A tyrosine, the very last residue in its chain, is the most distinctive feature of this site on a DUF3140 domain-containing protein from Thioclava. Here a 92-residue minibinder is edited against that target, one replacement per round, and each variant is compared with the running best. Nothing comes from a binding experiment: every structure and every outcome is computed.

The target sequence: MTQDEQRDILDDWHDLMNMKPAELEAWLDTEESRSACAMLGQNGQLTALKVLELARLKPTDLTAAEWSKMREITFDIERTLAAGRPADLSQQAAWRYALMNCGHDPLRY

The starting binder: SKDEEKIERAKKKLIKLFRKIKDPALRMIAIKAAKAKNKEELQEVAEKYAGGEEDPIKRRKIYVLIDLVYKMVFGISDEEVKKRLKEAGLID

The two are predicted to dock like this:
Amino acid sequence: MTQDEQRDILDDWHDLMNMKPAELEAWLDTEESRSACAMLGQNGQLTALKVLELARLKPTDLTAAEWSKMREITFDIERTLAAGRPADLSQQAAWRYALMNCGHDPLRY
Amino acid sequence: SKDEEKIERAKKKLIKLFRKIKDPALRMIAIKAAKAKNKEELQEVAEKYAGGEEDPIKRRKIYVLIDLVYKMVFGISDEEVKKRLKEAGLID
């Protein structure tokens, strides 16, 4: 992975990760966060825990696997946003909570 | 160079205004467009997000954002950007 690719990943990460670590930790304790995991299949809270781990590391300490995971998470957020907010109100909550389990609250400016 | 510094400041100001866009998808697209390094990258953003967009209203809004990024280089004012964003229904 090139330095240019790493810079792009980091720029995307900083743009998309709009929940502070303490906020994300508090979110993980909610029923809404746990419910979103059930609705999305595999444990989406594991993604949020990985986000917390990655956020504490300096870019110079990141492994190739960690860089790839950061890119994967940011791509998942971008794809989910690009698909758009669901029209069905019950699906809107699942959509927002799935994104929050990735570290992104789409209703925050 | 001083010109590059002016462009970077204009880019940062444009991104601040784009962060006020209410729709999360259009906000994300706008920020990616503002970060394009050249005209080719900007066109790639347009193709990626407008090229497959079936909703003509959303597609038109994407092109408004692309046009604002083009005009950033020519010194568009913050007030004109806000005006165009409001007219397009992207901000209040």
């Amino acid at each position: 992975m090139t330095q240019d690719e790493q810079r792009d990943i980091l720029d995307d990460w900083h743009d998309l990760m709009n929940m502070k670590p303490a906020e994300l930790e508090a979110w993980l304790d909610t029923e809404e966060s746990r419910s979103a995991c059930a609705m999305l299949g595999q444990n989406g809270q594991l993604t949020a825990l990985k986000v917390l781990e990655l956020a504490r590391l300096k870019p110079t300490d990141l492994t190739a696997a960690e860089w790839s995971k950061m890119r994967e998470i940011t791509f998942d957020i971008e794809r989910t946003l690009a698909a758009g907010r669901p029209a069905d109100l019950s699906q809107q909550a699942a959509w927002r909570y799935a994104l929050m389990n990735c570290g992104h609250d789409p209703l925050r400016y | 160079s001083k010109d590059e510094e002016k462009i970077e400041r204009a880019k940062k100001k444009l991104i601040k205004l784009f962060r006020k866009i209410k729709d999360p998808a259009l906000r994300m697209i706008a920020i990616k467009a503002a970060k394009a390094k050249n005209k080719e990258e900007l066109q790639e953003v347009a193709e990626k997000y407008a090229g497959g967009e079936e909703d003509p209203i959303k597609r038109r809004k994407i092109y408004v954002l692309i046009d604002l990024v083009y005009k950033m280089v020519f010194g568009i004012s913050d007030e004109e950007v806000k005006k165009r964003l409001k007219e397009a229904g992207l901000i209040d």

That tyrosine is the target's Tyr109, in a loop with Pro106. The target's helices contribute an acidic patch (Asp8, Asp11, Asp12, Asp15 and Glu78) and nonpolar side chains including Leu81, Ala82 and Trp95. The starting binder makes most of its contacts through its second helix.

## Round 1: Arg27Thr

Putting Arg27Thr on the binder takes predicted binding down against the running best, which for now is the starting design. Arg27, in helix 2, hydrogen-bonds to the backbone of the target's Pro106 and Arg108. Threonine is probably too short to reach that loop, although the variant has no dependable docked structure in which to check. Arginine stays.

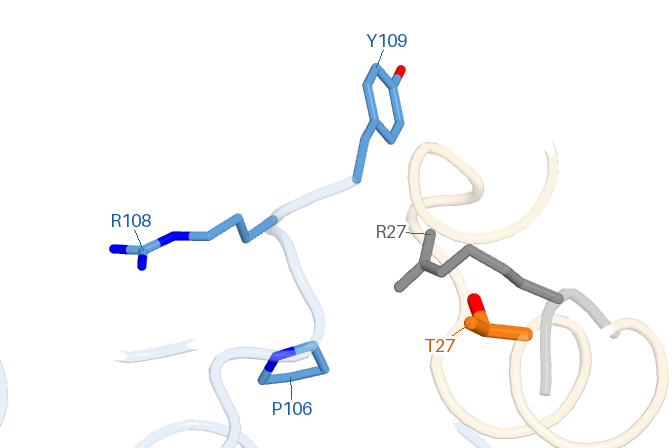
Arg27Thr laid onto the earlier design's pose near the target's Pro106, Arg108 and Tyr109, with the old side chain gray, the new one orange and target residues blue. In every panel, a dashed line is a polar contact in that particular model; the discussion ignores those that don't recur across predictions.

## Round 2: Lys32Tyr

The predicted effect of Lys32Tyr on affinity is detrimental. The binder's Lys32, also in helix 2, forms salt bridges with the target's Asp12 and Glu78 and rests against Glu78. The tyrosine variant cannot be placed on the target with confidence, plausibly because a bulky, neutral ring is a poor substitute for a positive charge between carboxylates.

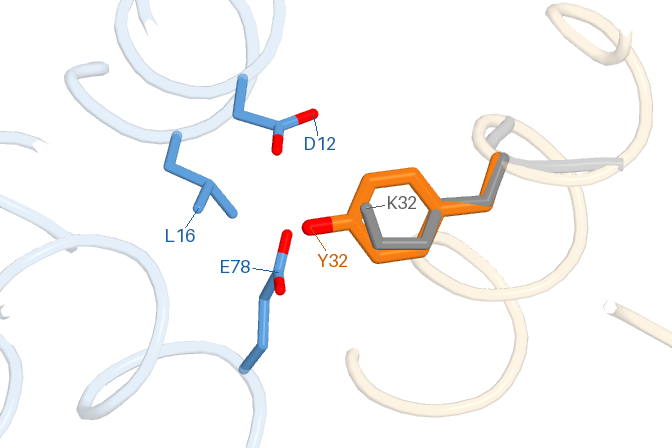
Lys32Tyr laid onto the earlier design's pose, with the target's Asp12, Leu16 and Glu78.

## Round 3: Lys32Arg

Benchmarked against the running best, the Lys32Arg variant ranks lower for predicted binding. Arginine keeps the charge that pairs with the target's Asp12 and Glu78, yet no reliable binding arrangement emerges. Charge alone therefore seems insufficient: the broad, flat guanidinium group may fit less well than lysine's compact amine. Lysine is retained.

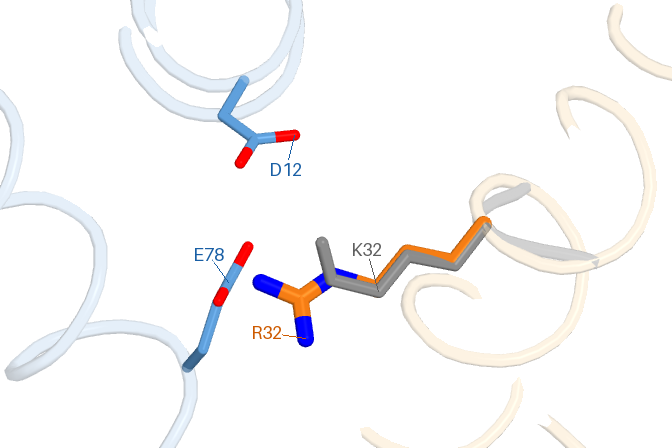
Lys32Arg laid onto the earlier design's pose beside the target's Asp12 and Glu78.

## Round 4: Arg19Tyr

The Arg19Tyr variant shows reduced binding to the target in the model. Arg19 extends from the binder's first helix to make a salt bridge with the target's Asp15. With tyrosine, the binder's position becomes uncertain. A phenol can donate a hydrogen bond but cannot balance an aspartate's charge, which may account for the drop.

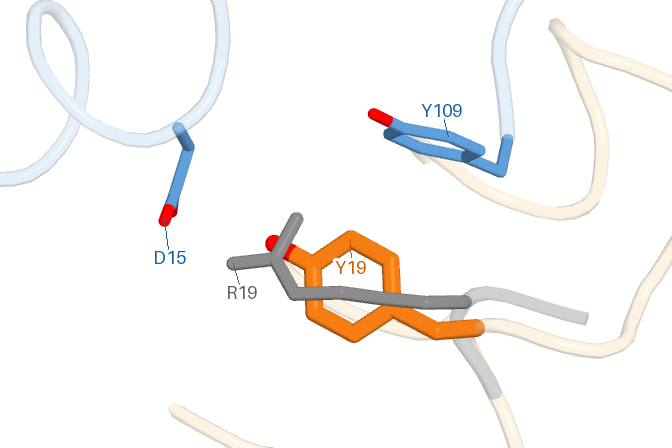
Arg19Tyr with the target's Asp15 and Tyr109.

## Round 5: Ala25Gly

Swap in Ala25Gly and the binder is predicted to end up much stronger. Ala25, in helix 2, only grazes the target's Leu81 and Ala82, and glycine keeps just a faint contact with Leu81. Those contacts do not explain so large a gain. One possibility is that removing the methyl group lets the helix settle more comfortably against the target. Gly25 is carried forward in the new running best.

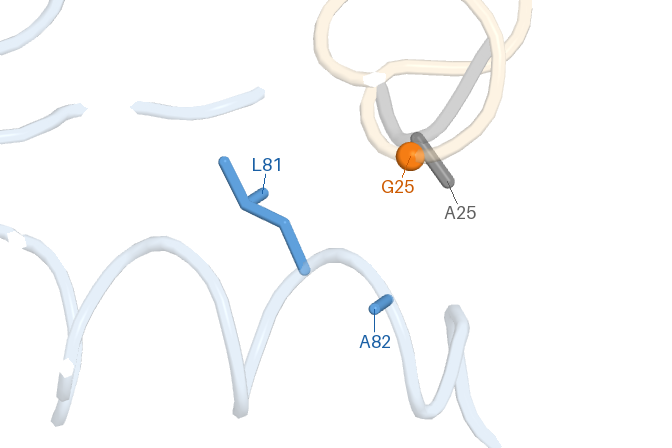
Ala25Gly next to the target's Leu81 and Ala82.

## Round 6: Lys32Asp

Computed binding strength for the Lys32Asp variant is far lower than for the running best. The replacement puts a negative charge where lysine bridged the target's Asp12 and Glu78, and the model finds no convincing way to dock it. Attraction has presumably turned into repulsion.

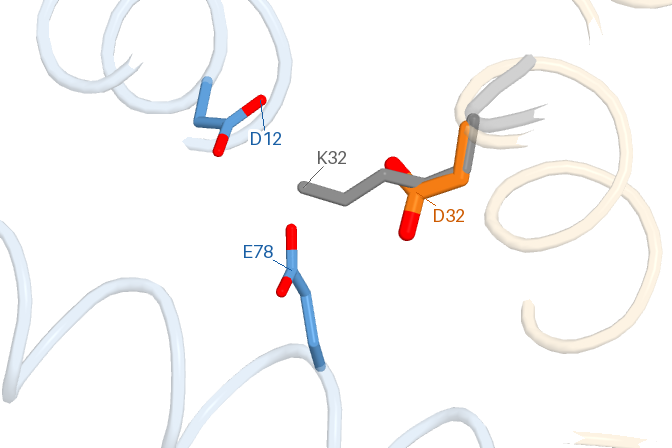
Lys32Asp laid onto the earlier design's pose near the target's Asp12 and Glu78.

## Round 7: Tyr49Phe

With Tyr49Phe on the binder, predicted binding is down relative to the running best. Tyr49, in helix 3, lies against the target's Ala82, and phenylalanine does the same, so the contacts leave the loss unexplained. The only chemical difference is the hydroxyl, which might help with solvation or with holding the binder's own structure. Tyrosine remains.

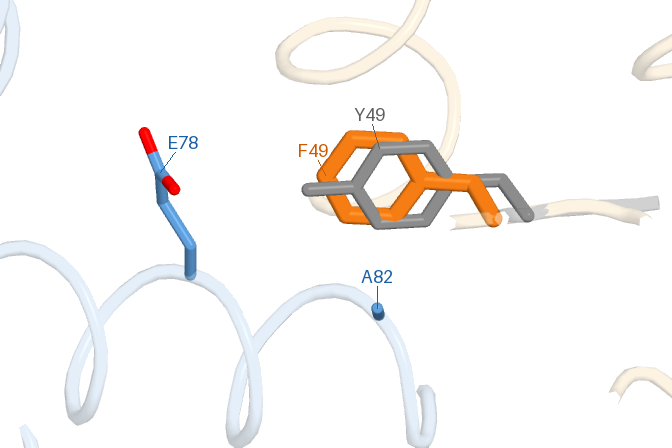
Tyr49Phe with the target's Glu78 and Ala82.

## Round 8: Lys22Ile

The expected effect of Lys22Ile on affinity is beneficial. Lys22 sits in the binder loop leading into helix 2 and has no lasting contact with the target, whereas isoleucine brushes the target's Tyr109. A nonpolar side chain is a reasonable neighbor for an aromatic ring, though such a light touch may be only part of the explanation. Ile22 joins Gly25 in the running best.

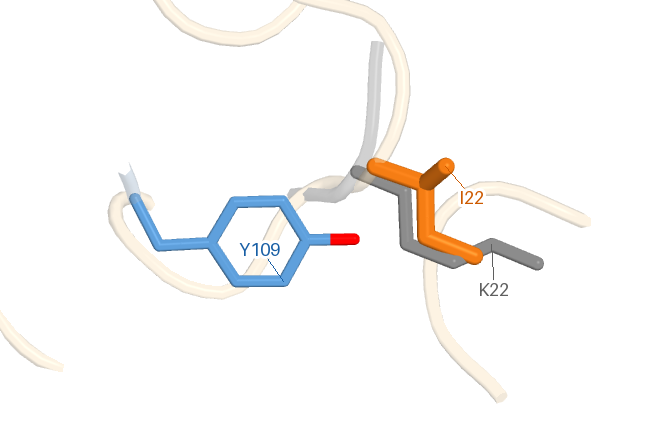
Lys22Ile near the target's Tyr109.

## Round 9: Gly25Phe

Set against the running best, the Gly25Phe variant ranks far lower for predicted binding. The binder's Gly25 just skims the target's Leu81, and with phenylalanine there is no trustworthy model of the complex. A ring beside a leucine might look like a chance for hydrophobic packing, but there is probably no room for it.

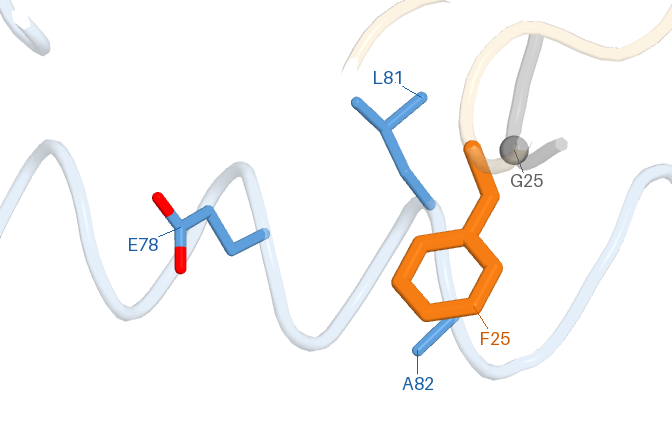
Gly25Phe with the target's Glu78, Leu81 and Ala82.

## Round 10: Gly25Ile

The Gly25Ile variant shows sharply reduced binding in the prediction. Glycine's light contact with the target's Leu81 again gives way to an uncertain placement of the whole binder. Alanine, phenylalanine and isoleucine have all fared much worse than glycine, which suggests that the helix passes too close to the target here to welcome a side chain. Gly25 stays.

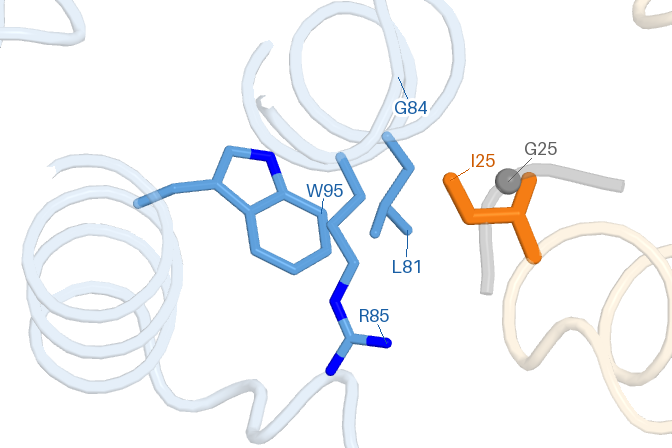
Gly25Ile with the target's Leu81, Gly84, Arg85 and Trp95.

## Round 11: Arg27Val

Swap in Arg27Val and the modelled binder ends up much weaker. In the running best, Arg27 hydrogen-bonds to the backbone of the target's Pro106 and Arg108 and now also leans on Tyr109. The valine variant has no well-defined binding position. Like threonine, valine is short and branches close to the backbone, so it likely cannot span the gap, and its side chain offers no hydrogen-bond donor.

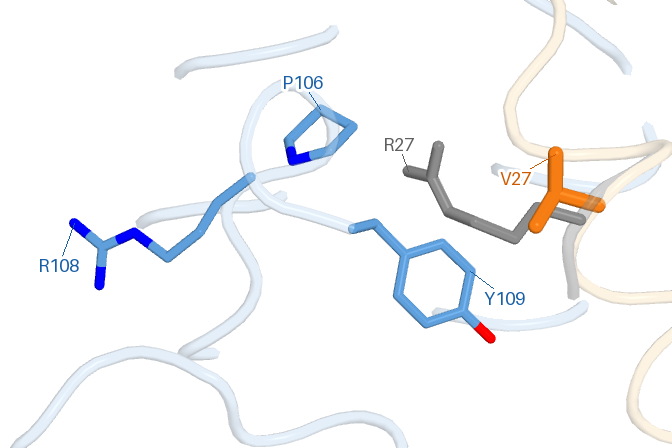
Arg27Val with the target's Pro106, Arg108 and Tyr109.

## Round 12: Lys32Ile

Predicted binding strength for the Lys32Ile variant is far below that of the running best. Isoleucine cannot reproduce lysine's salt bridges to the target's Asp12 and Glu78, and the docking is again unreliable. With aromatic, acidic, aliphatic and even another basic side chain all falling short, this spot appears to need both the charge and the slender shape of lysine.

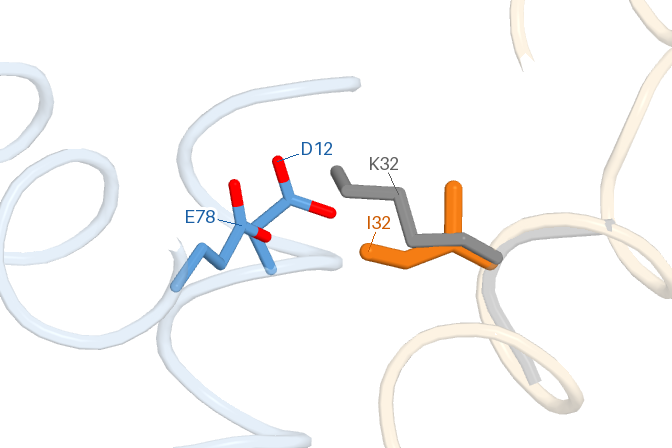
Lys32Ile laid onto the earlier design's pose, with the target's Asp12 and Glu78.

## Round 13: Arg27Lys

Arg27Lys on the binder sends predicted binding well above the running best. Arginine hydrogen-bonded to the backbone of the target's Pro106 and Arg108; lysine bonds to the backbone of Tyr109 instead, while still lying against that residue. Elsewhere, the binder's Met28 gains packing with Tyr109, its Pro24 loses contact with the target's Trp95, and its Lys35 gives up a salt bridge with Asp15.

Lysine keeps the length and charge that threonine and valine lack, and its smaller tip may allow a snugger fit around the end of the target chain. Since several contacts shift together, the gain cannot be pinned on the new hydrogen bond alone. Lys27 enters the running best alongside Ile22 and Gly25.

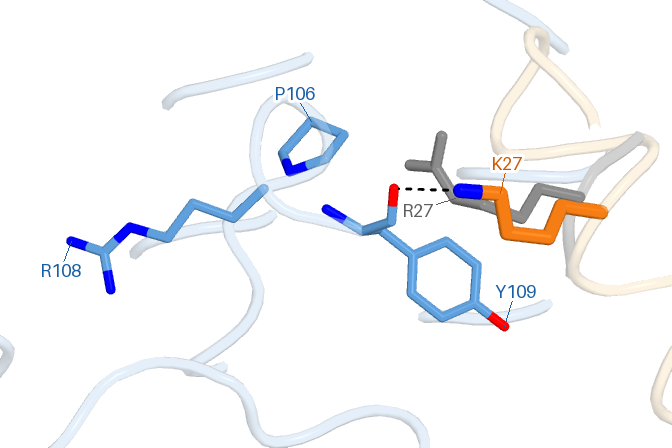
Arg27Lys with the target's Pro106, Arg108 and Tyr109.

## Round 14: Lys58Pro

The computed effect of Lys58Pro on affinity is strongly detrimental. Lys58, in the binder's fourth helix, hydrogen-bonds to the backbone of the target's Ala82, while proline makes no persistent contact with the target. Proline has no hydrogen-bond donor and can distort a helix, and either could contribute.

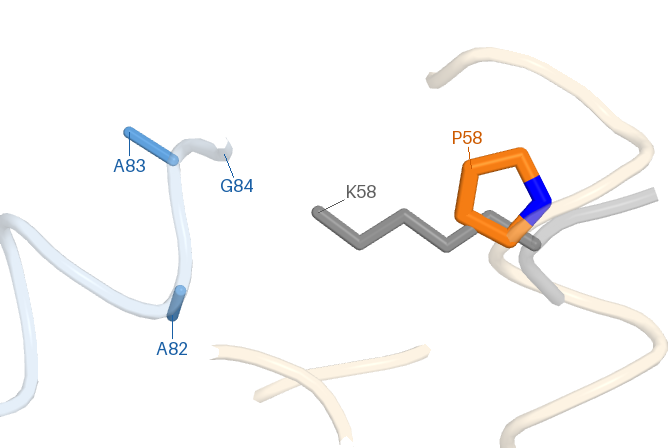
Lys58Pro near the target's Ala82, Ala83 and Gly84.

## Round 15: Lys58Tyr

Compared with the running best, the Lys58Tyr variant ranks lower for predicted binding. Tyrosine preserves the hydrogen bond to the backbone of the target's Ala82, which may be why it loses less than proline, but the contacts do not show why it loses at all. Ala82 lies near the end of a helix, where exposed carbonyls tend to favor a positive neighbor, so lysine's charge may matter too. Lys58 is kept.

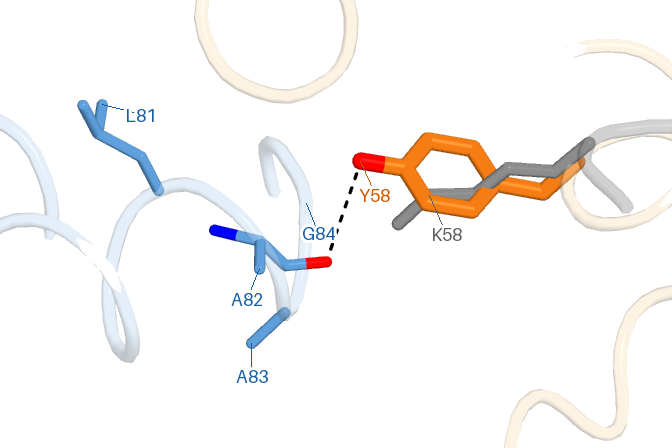
Lys58Tyr with the target's Leu81, Ala82, Ala83 and Gly84.

## Round 16: Arg19Asn

The Arg19Asn variant is predicted to show greatly reduced binding to the target. Arginine's salt bridge with the target's Asp15 disappears, and asparagine finds no stable partner on the target. Together with the tyrosine result, this suggests that being polar is not enough at position 19, and that a long side chain with a positive tip suits it.

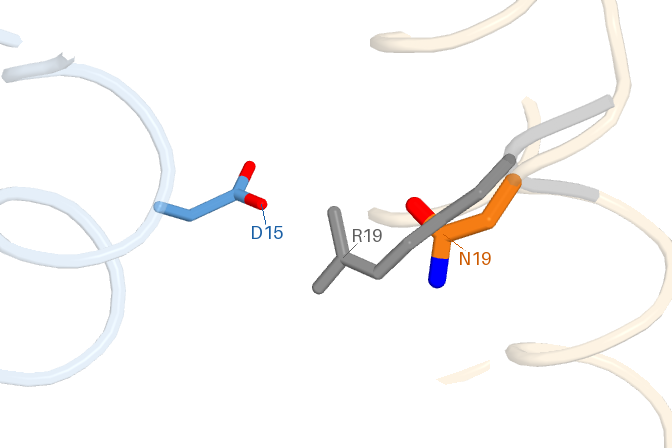
Arg19Asn and the target's Asp15.

## Round 17: Lys27Tyr

Swap in Lys27Tyr and the binder is expected to end up far weaker. The binder's Lys27 both rests on the target's Tyr109 and hydrogen-bonds to its backbone. A tyrosine could in principle stack on that ring, but the variant yields no credible bound structure. All the neutral residues tried here lose ground, pointing to a need for flexible reach and positive charge. Lysine stays.

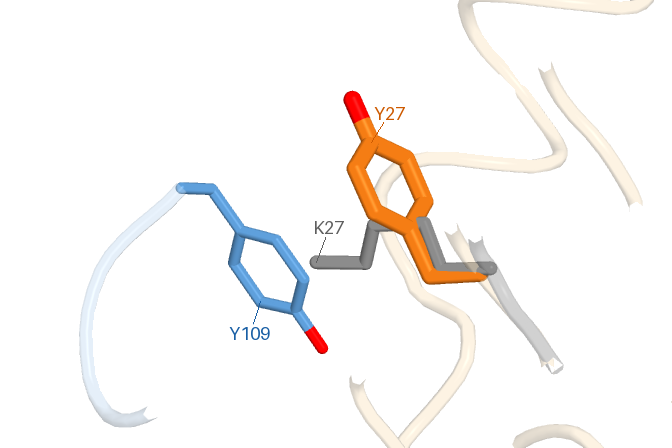
Lys27Tyr beside the target's Tyr109.

## The resulting design

The best design overall carries Lys22Ile, Ala25Gly and Arg27Lys. Its predicted binding is far better than that of the starting design, and its interface is modelled with confidence.

Its sequence: SKDEEKIERAKKKLIKLFRKIIDPGLKMIAIKAAKAKNKEELQEVAEKYAGGEEDPIKRRKIYVLIDLVYKMVFGISDEEVKKRLKEAGLID

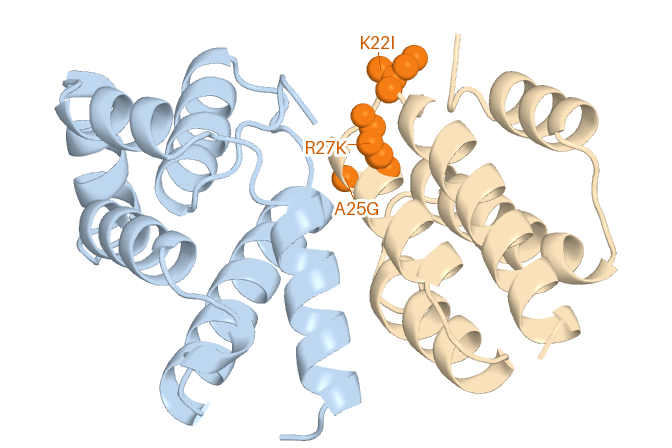
The whole final complex, with the target pale blue, the binder pale orange and the side chains that differ from the start as orange spheres.

## What this target wants

The predictions favor a binder that meets the acidic patch with long, positive side chains. Arg19 pairs with the target's Asp15, and Lys32 with Asp12 and Glu78. The binder's Lys35 and Lys37, neither of them varied, pair with Asp12 and Asp8 respectively. Basic residues are not interchangeable, however: lysine is preferred to arginine both at position 32 and at position 27, where it engages the target's Tyr109.

Across the nonpolar surface, the models favor a close fit. The binder's Met28 covers the target's Glu78, Leu81, Ala82 and Tyr109, and its Pro24 sits against Pro106, though neither was varied. Among the residues tried, glycine does best at position 25 beside the target's Leu81, and isoleucine at position 22 near Tyr109. At the target's Ala82, the preference is for tyrosine at position 49 to pack and lysine at position 58 to hydrogen-bond to the backbone.

The changes to avoid, by these predictions, are added bulk at binder position 25, neutral side chains at 19 or 27, any departure from lysine at 32, loss of the hydroxyl at 49, and tyrosine or especially proline at 58.